The target is a cupin type-1 domain-containing protein from Gammaproteobacteria.

Target sequence: MNKRLIYWQNVWDDSRESKIMLSDSKNTLPTWAVRQVENCPQIFLEGFKMFRILDGSGFEGMGCEYVVLEPGKVLEPHIHEKSHSIILVIRGEGFAFVDGRRYVLKENSVINVPPGIKHGLEAGNVELVVYGFQHPGIINDQNDADIYFVEDGRKGLVG

Starting binder: GRRIVKVLNHEIDLSDKDLDDREDRREILEAMLEALEEEKEKVDERKRRIIEEAIEYVEDRMEKGLDSAEAVKGAISTMSLLRFEKD

Predicted complex (target, then binder):
């Protein structure tokens, strides 16, 4: 093994770790700068996967979720009262419902959702994979959410 | 020090685990499955379905070899997000 490579790796890791970590919690090493989606925390939802890209963001800053809808899955129409959302289609095909109109989605489709605008998603014959970005964020760790489901009149995730 | 992961009302003690050791990482995932299976029996039908999704999540990761240190840290965070409002 090359001693120079070992030295640089150790120096780099130690210096960076001391600048990033504020506590002695050794079993939770934050990797805020570069992450793999599959290593981000997952919220378990019926018929789709949602990964929190900016965990702990709450309602103070950006929200960012990576969402995988199973083929044919429908994300029910809903609104955000305070948050402006941008939804970017990463992979797959499907449909968006936005403000009473239905749009075809494909890779690189971008959906603009101002506050109060009713919207939903439907996956086609394959997985529909999207990023959702919001300002402010729409979900926190305490089951509070800026999400209102129109069909059944629910507000938030849990009361 | 003592390192604990909470899976709903279950605590998994990680104090003797080394995240650099693959066998220890897989044991952590197995402990998550055991905890989730026990919790599944304590809840109503709706909560049970959510726990079953979490079980499938852990099973899929074990099956696909997603057991790197980073992947297991992600699973730990995922378990800590699994919560129900008090009845």
């Amino acid at each position: 093994m090359n001693k120079r490579l070992i030295y640089w790796q150790n120096v780099w890791d130690d210096s960076r770790e001391s600048k990033i970590m504020l506590s002695d919690s050794k079993n939770t090493l934050p990797t805020w700068a570069v992450r793999q989606v599959e290593n981000c925390p997952q919220i378990f939802l019926e018929g789709f996967k949602m990964f929190r890209i900016l965990d702990g963001s709450g309602f103070e800053g950006m929200g960012c979720e990576y969402v995988v809808l199973e083929p044919g899955k429908v994300l029910e129409p809903h609104i955000h009262e305070k948050s402006h959302s941008i939804i970017l289609v990463i992979r797959g095909e499907g449909f968006a419902f936005v403000d009473g109109r239905r749009y075809v989605l494909k890779e690189n489709s971008v959906i603009n959702v101002p506050p109060g605008i009713k919207h939903g998603l439907e996956a086609g014959n394959v997985e529909l994979v999207v990023y959702g970005f919001q300002h402010p964020g729409i979900i926190n760790d305490q089951n509070d959410a800026d999400i209102y489901f129109v069909e059944d009149g629910r507000k938030g995730l849990v009361g | 020090g003592r390192r604990i992961v909470k899976v709903l009302n279950h605590e998994i003690d990680l104090s003797d685990k080394d995240l650099d050791d693959r066998e220890d990482r897989r044991e952590i995932l197995e402990a998550m499955l055991e905890a989730l299976e026990e919790e599944k029996e304590k809840v109503d039908e709706r909560k049970r379905r959510i726990i079953e999704e979490a079980i499938e999540y852990v099973e899929d990761r074990m099956e696909k070899g997603l057991d790197s240190a980073e992947a297991v840290k992600g699973a730990i965070s995922t378990m800590s997000l699994l919560r129900f409002e008090k009845d």

All structures and binding changes here are a model's predictions, not measurements.

The first mutant, R3S, changes a binder loop residue with no stable target contact. R3S is predicted to make no difference to binding. The serine finds no partner either, and the starting binder remains the current lead.

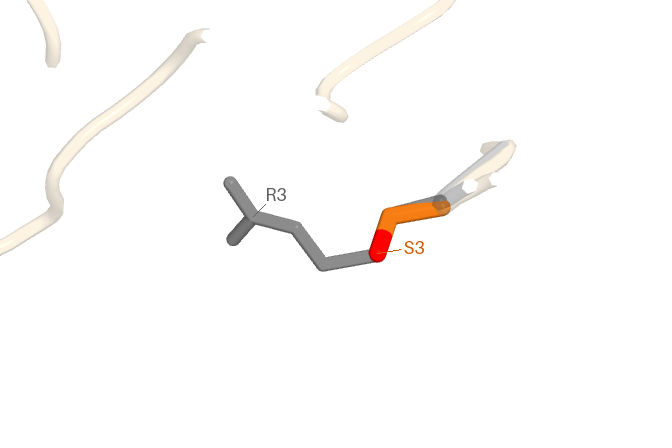
R3S, with no target residue close enough to draw; close-ups show the old side chain in gray, the new one in orange and target residues in blue. Throughout, dashed lines are the polar contacts of just the one model drawn; the text counts only contacts that most of the models share.

E85L replaces a loop glutamate that rests against target V158. The predicted direction for binding is downward. The mutant has no reliable pose, so contacts cannot explain why leucine fares poorly beside a hydrophobic partner.

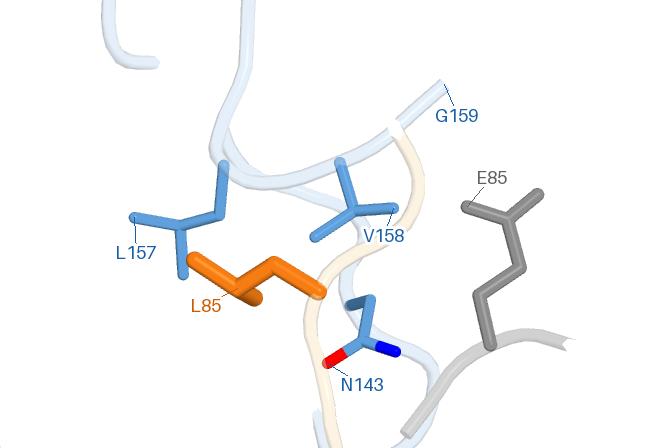
E85L, overlaid on the earlier pose, with target N143, L157, V158 and G159.

L19F+R61H+E85K changes a loop leucine with no stable contact, a helix 2 arginine hydrogen-bonded to the backbone of target E38, and the glutamate beside target V158. Here the computed call is that binding is down. No dependable pose emerges. Histidine may be too short to replace the arginine's bond, but any of the three mutations could be responsible.

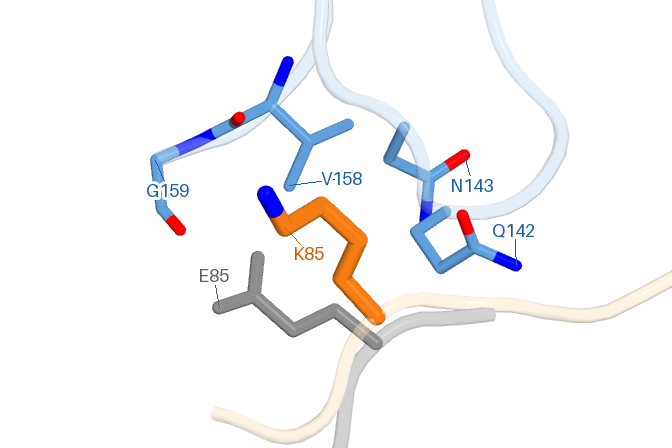
E85K, overlaid on the earlier pose, with target Q142, N143, V158 and G159.

In Y57L+E70V+E85L, the old helix 2 tyrosine lies against target Q42 and F44, the helix 3 glutamate against target N39, and the loop glutamate against target V158. Modelling suggests poorer binding. The pose is again uncertain. E85L is unfavorable alone, so this says little about the other two mutations.

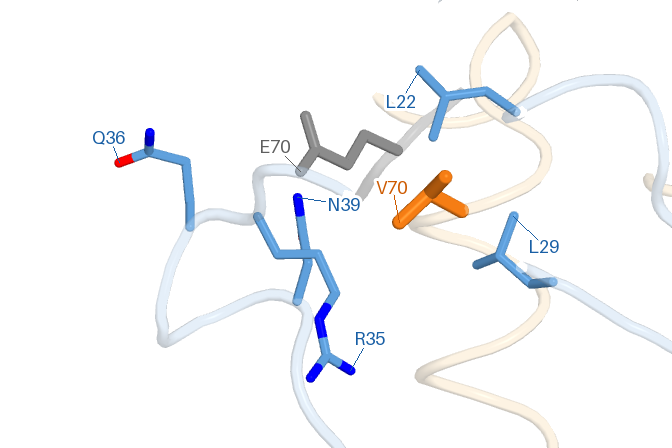
E70V with target L22, L29, R35, Q36 and N39.

S77Q lengthens a helix 3 residue that touches target P41. Following S77Q, the binder is predicted to bind more strongly. The pose shifts, and glutamine keeps the P41 contact while adding a hydrogen bond to target R35. Its longer reach and amide group likely account for the gain. This mutant becomes the current lead.

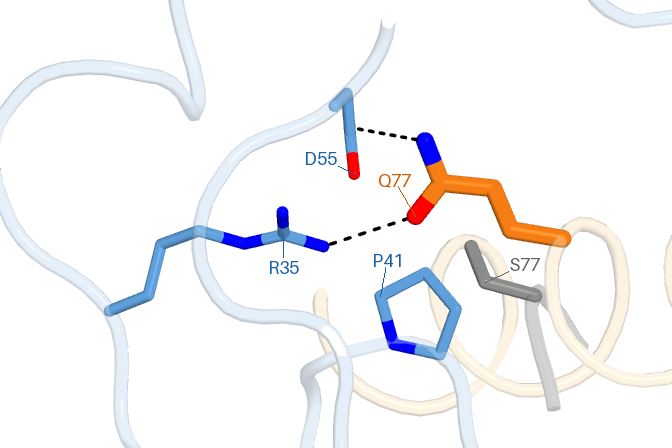
S77Q with target R35, P41 and D55.

E53I+T78D alters a helix 2 glutamate lying on target F44 and a helix 3 threonine that touches target Q42 and F44 and hydrogen-bonds to the Q42 backbone. Introduced into the current lead, the pair produces a predicted loss in binding. The model cannot place the mutant reliably. Burying aspartate's charge beside an aromatic ring is a plausible cost, though T78D is not tested alone.

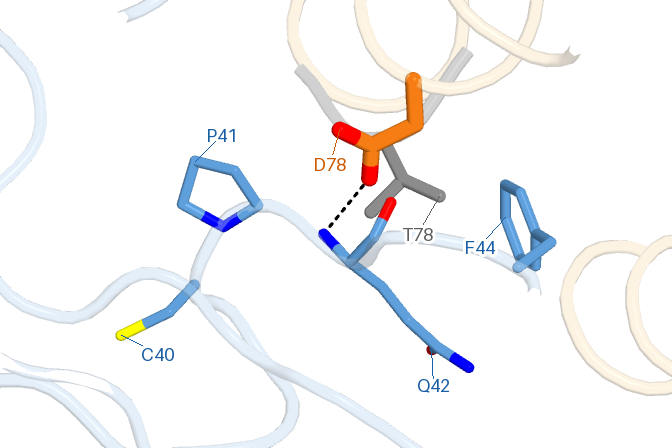
T78D with target C40, P41, Q42 and F44.

I4V+E53D shortens a strand 1 residue with no stable contact and the glutamate on target F44. The pair is expected to leave binding about the same. In a shifted pose, the aspartate only grazes F44 and binder L81 loses its packing against target P41. The mutations are not kept.

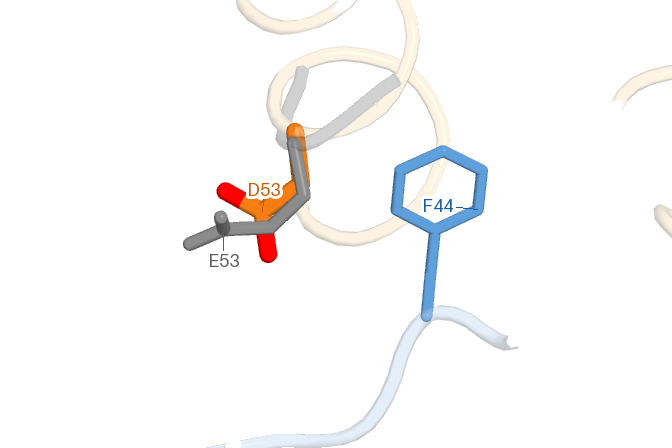
E53D with target F44.

I76V+L81D changes two helix 3 residues. The isoleucine has no stable target contact, while the leucine sits against target P41 and hydrogen-bonds through its backbone to target N143. The predicted direction is steeply downward. There is no trustworthy pose. A likely cause is the exchange of a hydrophobic side chain for a carboxylate near target P41 and D141, although I76V may contribute.

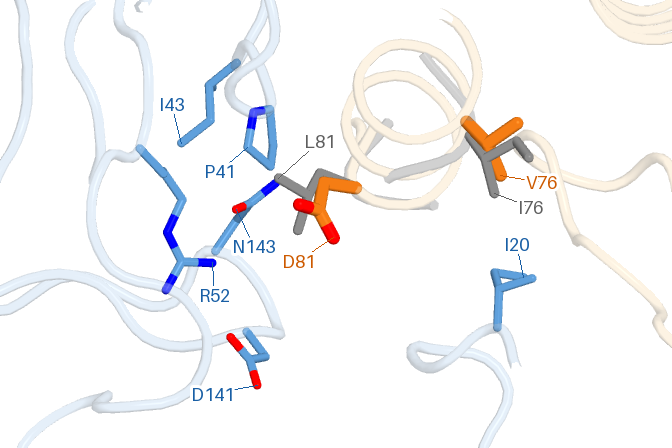
I76V+L81D, overlaid on the earlier pose, with target I20, P41, I43, R52, D141 and N143.

I50V trims a helix 2 residue that just brushes target F44. The computed call is that binding is flat. The pose moves, but valine makes the same marginal contact, so the missing methyl group seems to matter little here. The current lead keeps isoleucine.

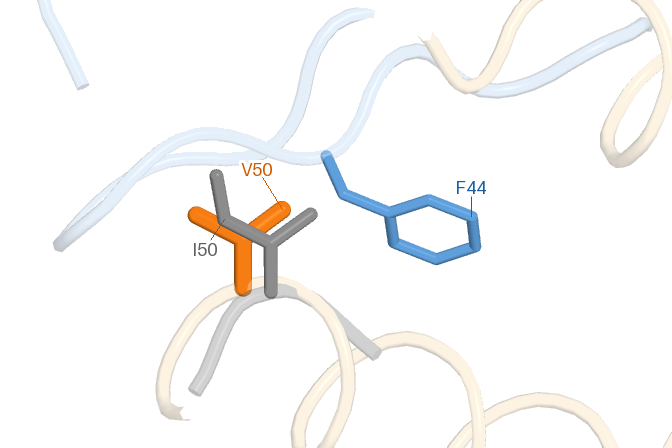
I50V with target F44.

E70D+A71P+M79F falls entirely in helix 3, where the glutamate rests on target N39, the alanine grazes it, and the methionine lies against target F44. Modelling suggests essentially unchanged binding. In a shifted pose, the aspartate touches target T31, R35 and N39 and forms a salt bridge with R35, while the proline settles against N39. However, the phenylalanine hardly reaches F44, and binder L81 loses its packing against target P41. Gains and losses may cancel, and the mutant is not kept.

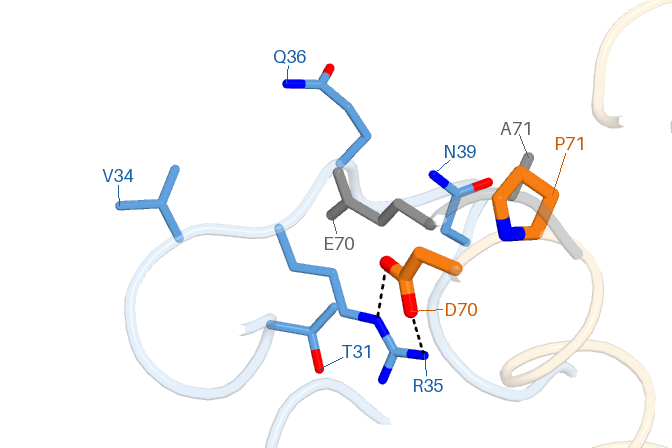
E70D+A71P with target T31, V34, R35, Q36 and N39.

K73E+T78S changes a helix 3 lysine with no stable contact and the threonine that meets target Q42 and F44. Following these mutations, the binder is expected to bind more strongly. The glutamate has no steady partner, and serine preserves the threonine's contacts, including the hydrogen bond to the Q42 backbone. The pose shifts so that binder I50 and L82 press against F44, while binder L81 loses its packing against target P41. A smaller residue at 78 may let the helices settle around F44, but the charge reversal could also help. Both mutations enter the current lead.

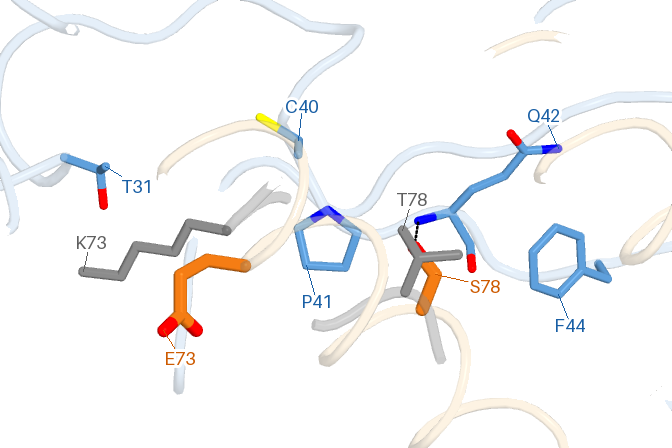
K73E+T78S with target T31, C40, P41, Q42 and F44.

N9D+E53I+E85R replaces a loop asparagine with no stable contact and two glutamates, the first now only skimming target F44 and L45, the second target V158 and G159. Introduced into the current lead, the set produces a predicted gain in binding. The aspartate stays unengaged, isoleucine packs against target F44 and E46, and arginine meets G159 with a backbone-to-backbone hydrogen bond. Binder I50 also reaches target L45, and binder Q77 regains its bond to target R35. Isoleucine plausibly suits the F44 ring and removes a negative charge near E46, which casts further suspicion on T78D in the earlier pair. All three mutations are carried forward, with the credit unresolved.

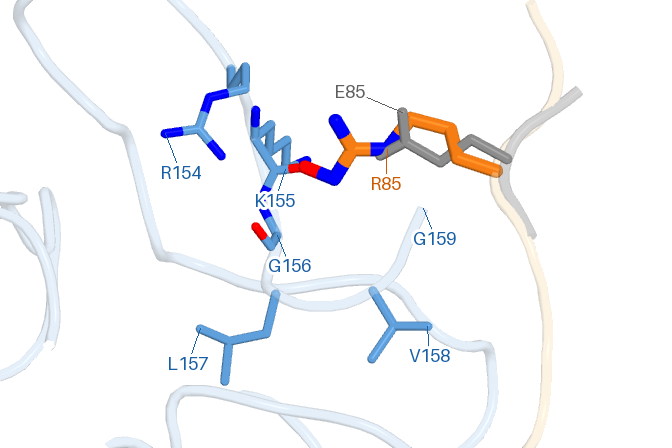
E85R with target R154, K155, G156, L157, V158 and G159.

D20E+E70G+S80E changes a loop aspartate and a helix 3 serine, neither in stable contact, along with the glutamate against target N39. The combination is predicted to improve binding. Neither new glutamate engages the target, and glycine only grazes target L29, R35 and N39. Elsewhere, binder G1 and R3 gain hydrogen bonds to target N27, with R3 also packing against it. Those bonds may underlie the gain, though it is unclear which mutation brings them about. This mutant becomes the current lead.

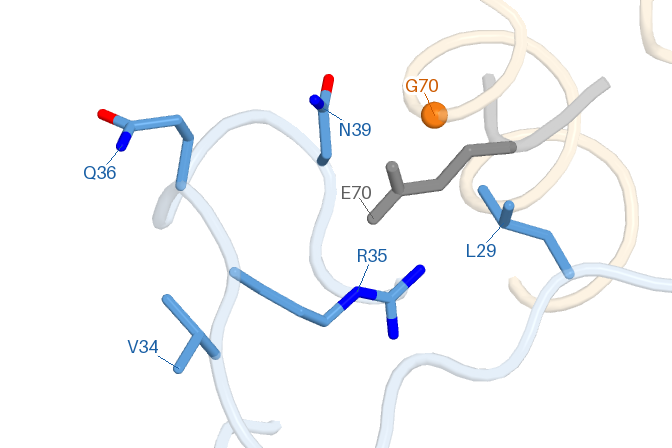
E70G with target L29, V34, R35, Q36 and N39.

In G1F+K17S+L81W, the old glycine bonds through its backbone to target N27, the loop lysine brushes target K26 and N27, and the leucine now lies against target P41 and R52. The predicted direction is downward. Positions 1 and 17 make no stable contact, and binder R3 and S15 also lose their bonds to N27. Tryptophan gives up P41 and lies against target R52, N140 and D141. Either the released N27 loop or the bulky ring could explain the decline.

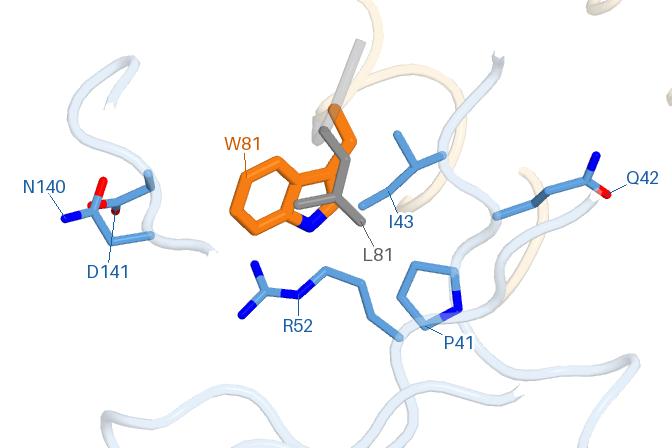
L81W with target P41, Q42, I43, R52, N140 and D141.

I53V+S68K+R83H changes the isoleucine on target F44 and E46, a loop serine grazing target N39, and a loop arginine in faint contact with target D141, Q142 and N143. The computed call is that binding is down. Histidine packs against Q142 and hydrogen-bonds to its backbone, but valine keeps only F44, lysine finds no partner, and binder G1 and R3 release target N27. The losses apparently outweigh the new bond.

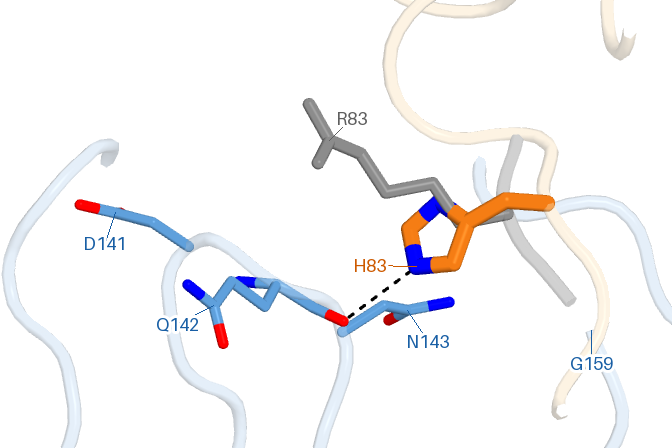
R83H with target D141, Q142, N143 and G159.

I53R+Q77L replaces the isoleucine on target F44 and E46 and the glutamine that touches target P41 and bonds to target R35. Modelling suggests much poorer binding. Arginine keeps E46, hydrogen-bonds to the backbone of target L45 and forms a salt bridge with the target's E70, but it leaves F44. Leucine keeps P41 but cannot bond to R35. Binder L81 gains a backbone bond to target N143, while binder G1 and R3 lose target N27. The new polar contacts seem a poor trade for those given up.

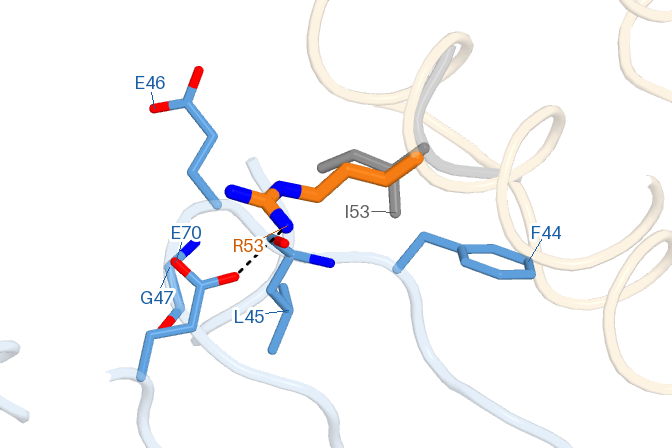
I53R with target F44, L45, E46, G47 and E70.

The best design overall carries N9D+D20E+E53I+E70G+K73E+S77Q+T78S+S80E+E85R. It is predicted to bind far better than the starting binder, and its interface is modelled with confidence.

Final binder: GRRIVKVLDHEIDLSDKDLEDREDRREILEAMLEALEEEKEKVDERKRRIIEIAIEYVEDRMEKGLDSAGAVEGAIQSMELLRFRKD

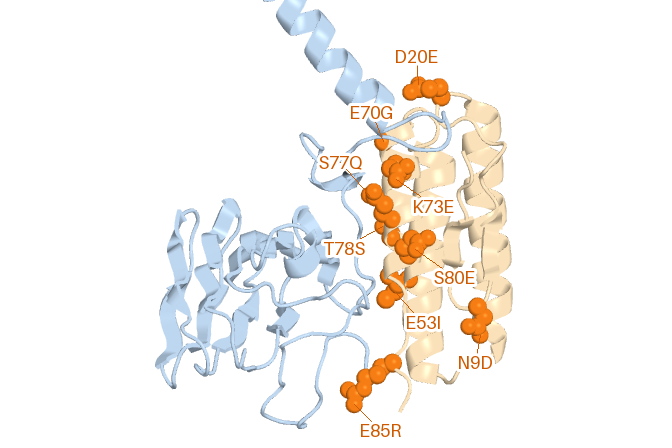
The final complex, with the target in pale blue, the binder in pale orange and side chains that differ from the start as orange spheres.

The predictions favor a largely hydrophobic cradle for target F44, formed by binder I50, I53, A54, Y57, M79 and L82. Beside it, they favor a small hydroxyl side chain at binder 78 that bonds to the target Q42 backbone, and leucine at binder 81 against target P41 and R52. The best-isolated gain is glutamine at binder 77, long and polar enough to reach target R35.

Around this core, the favored design pairs binder R49 with target E46 and binder R61 with the target E38 backbone. Binder G1, R3, S15, D18 and L19 hold the target's loop from K26 to T28, while binder F84 and R85 meet target V158 and the K155 backbone, respectively.

The predictions disfavor leucine at binder 85. With less certainty, since these mutations come in combinations, they also disfavor aspartate at 78 or 81, tryptophan at 81, and arginine at 53 together with leucine at 77. Added hydrogen bonds or salt bridges bring no predicted benefit in mutants that give up packing on target F44 or their hold on target N27.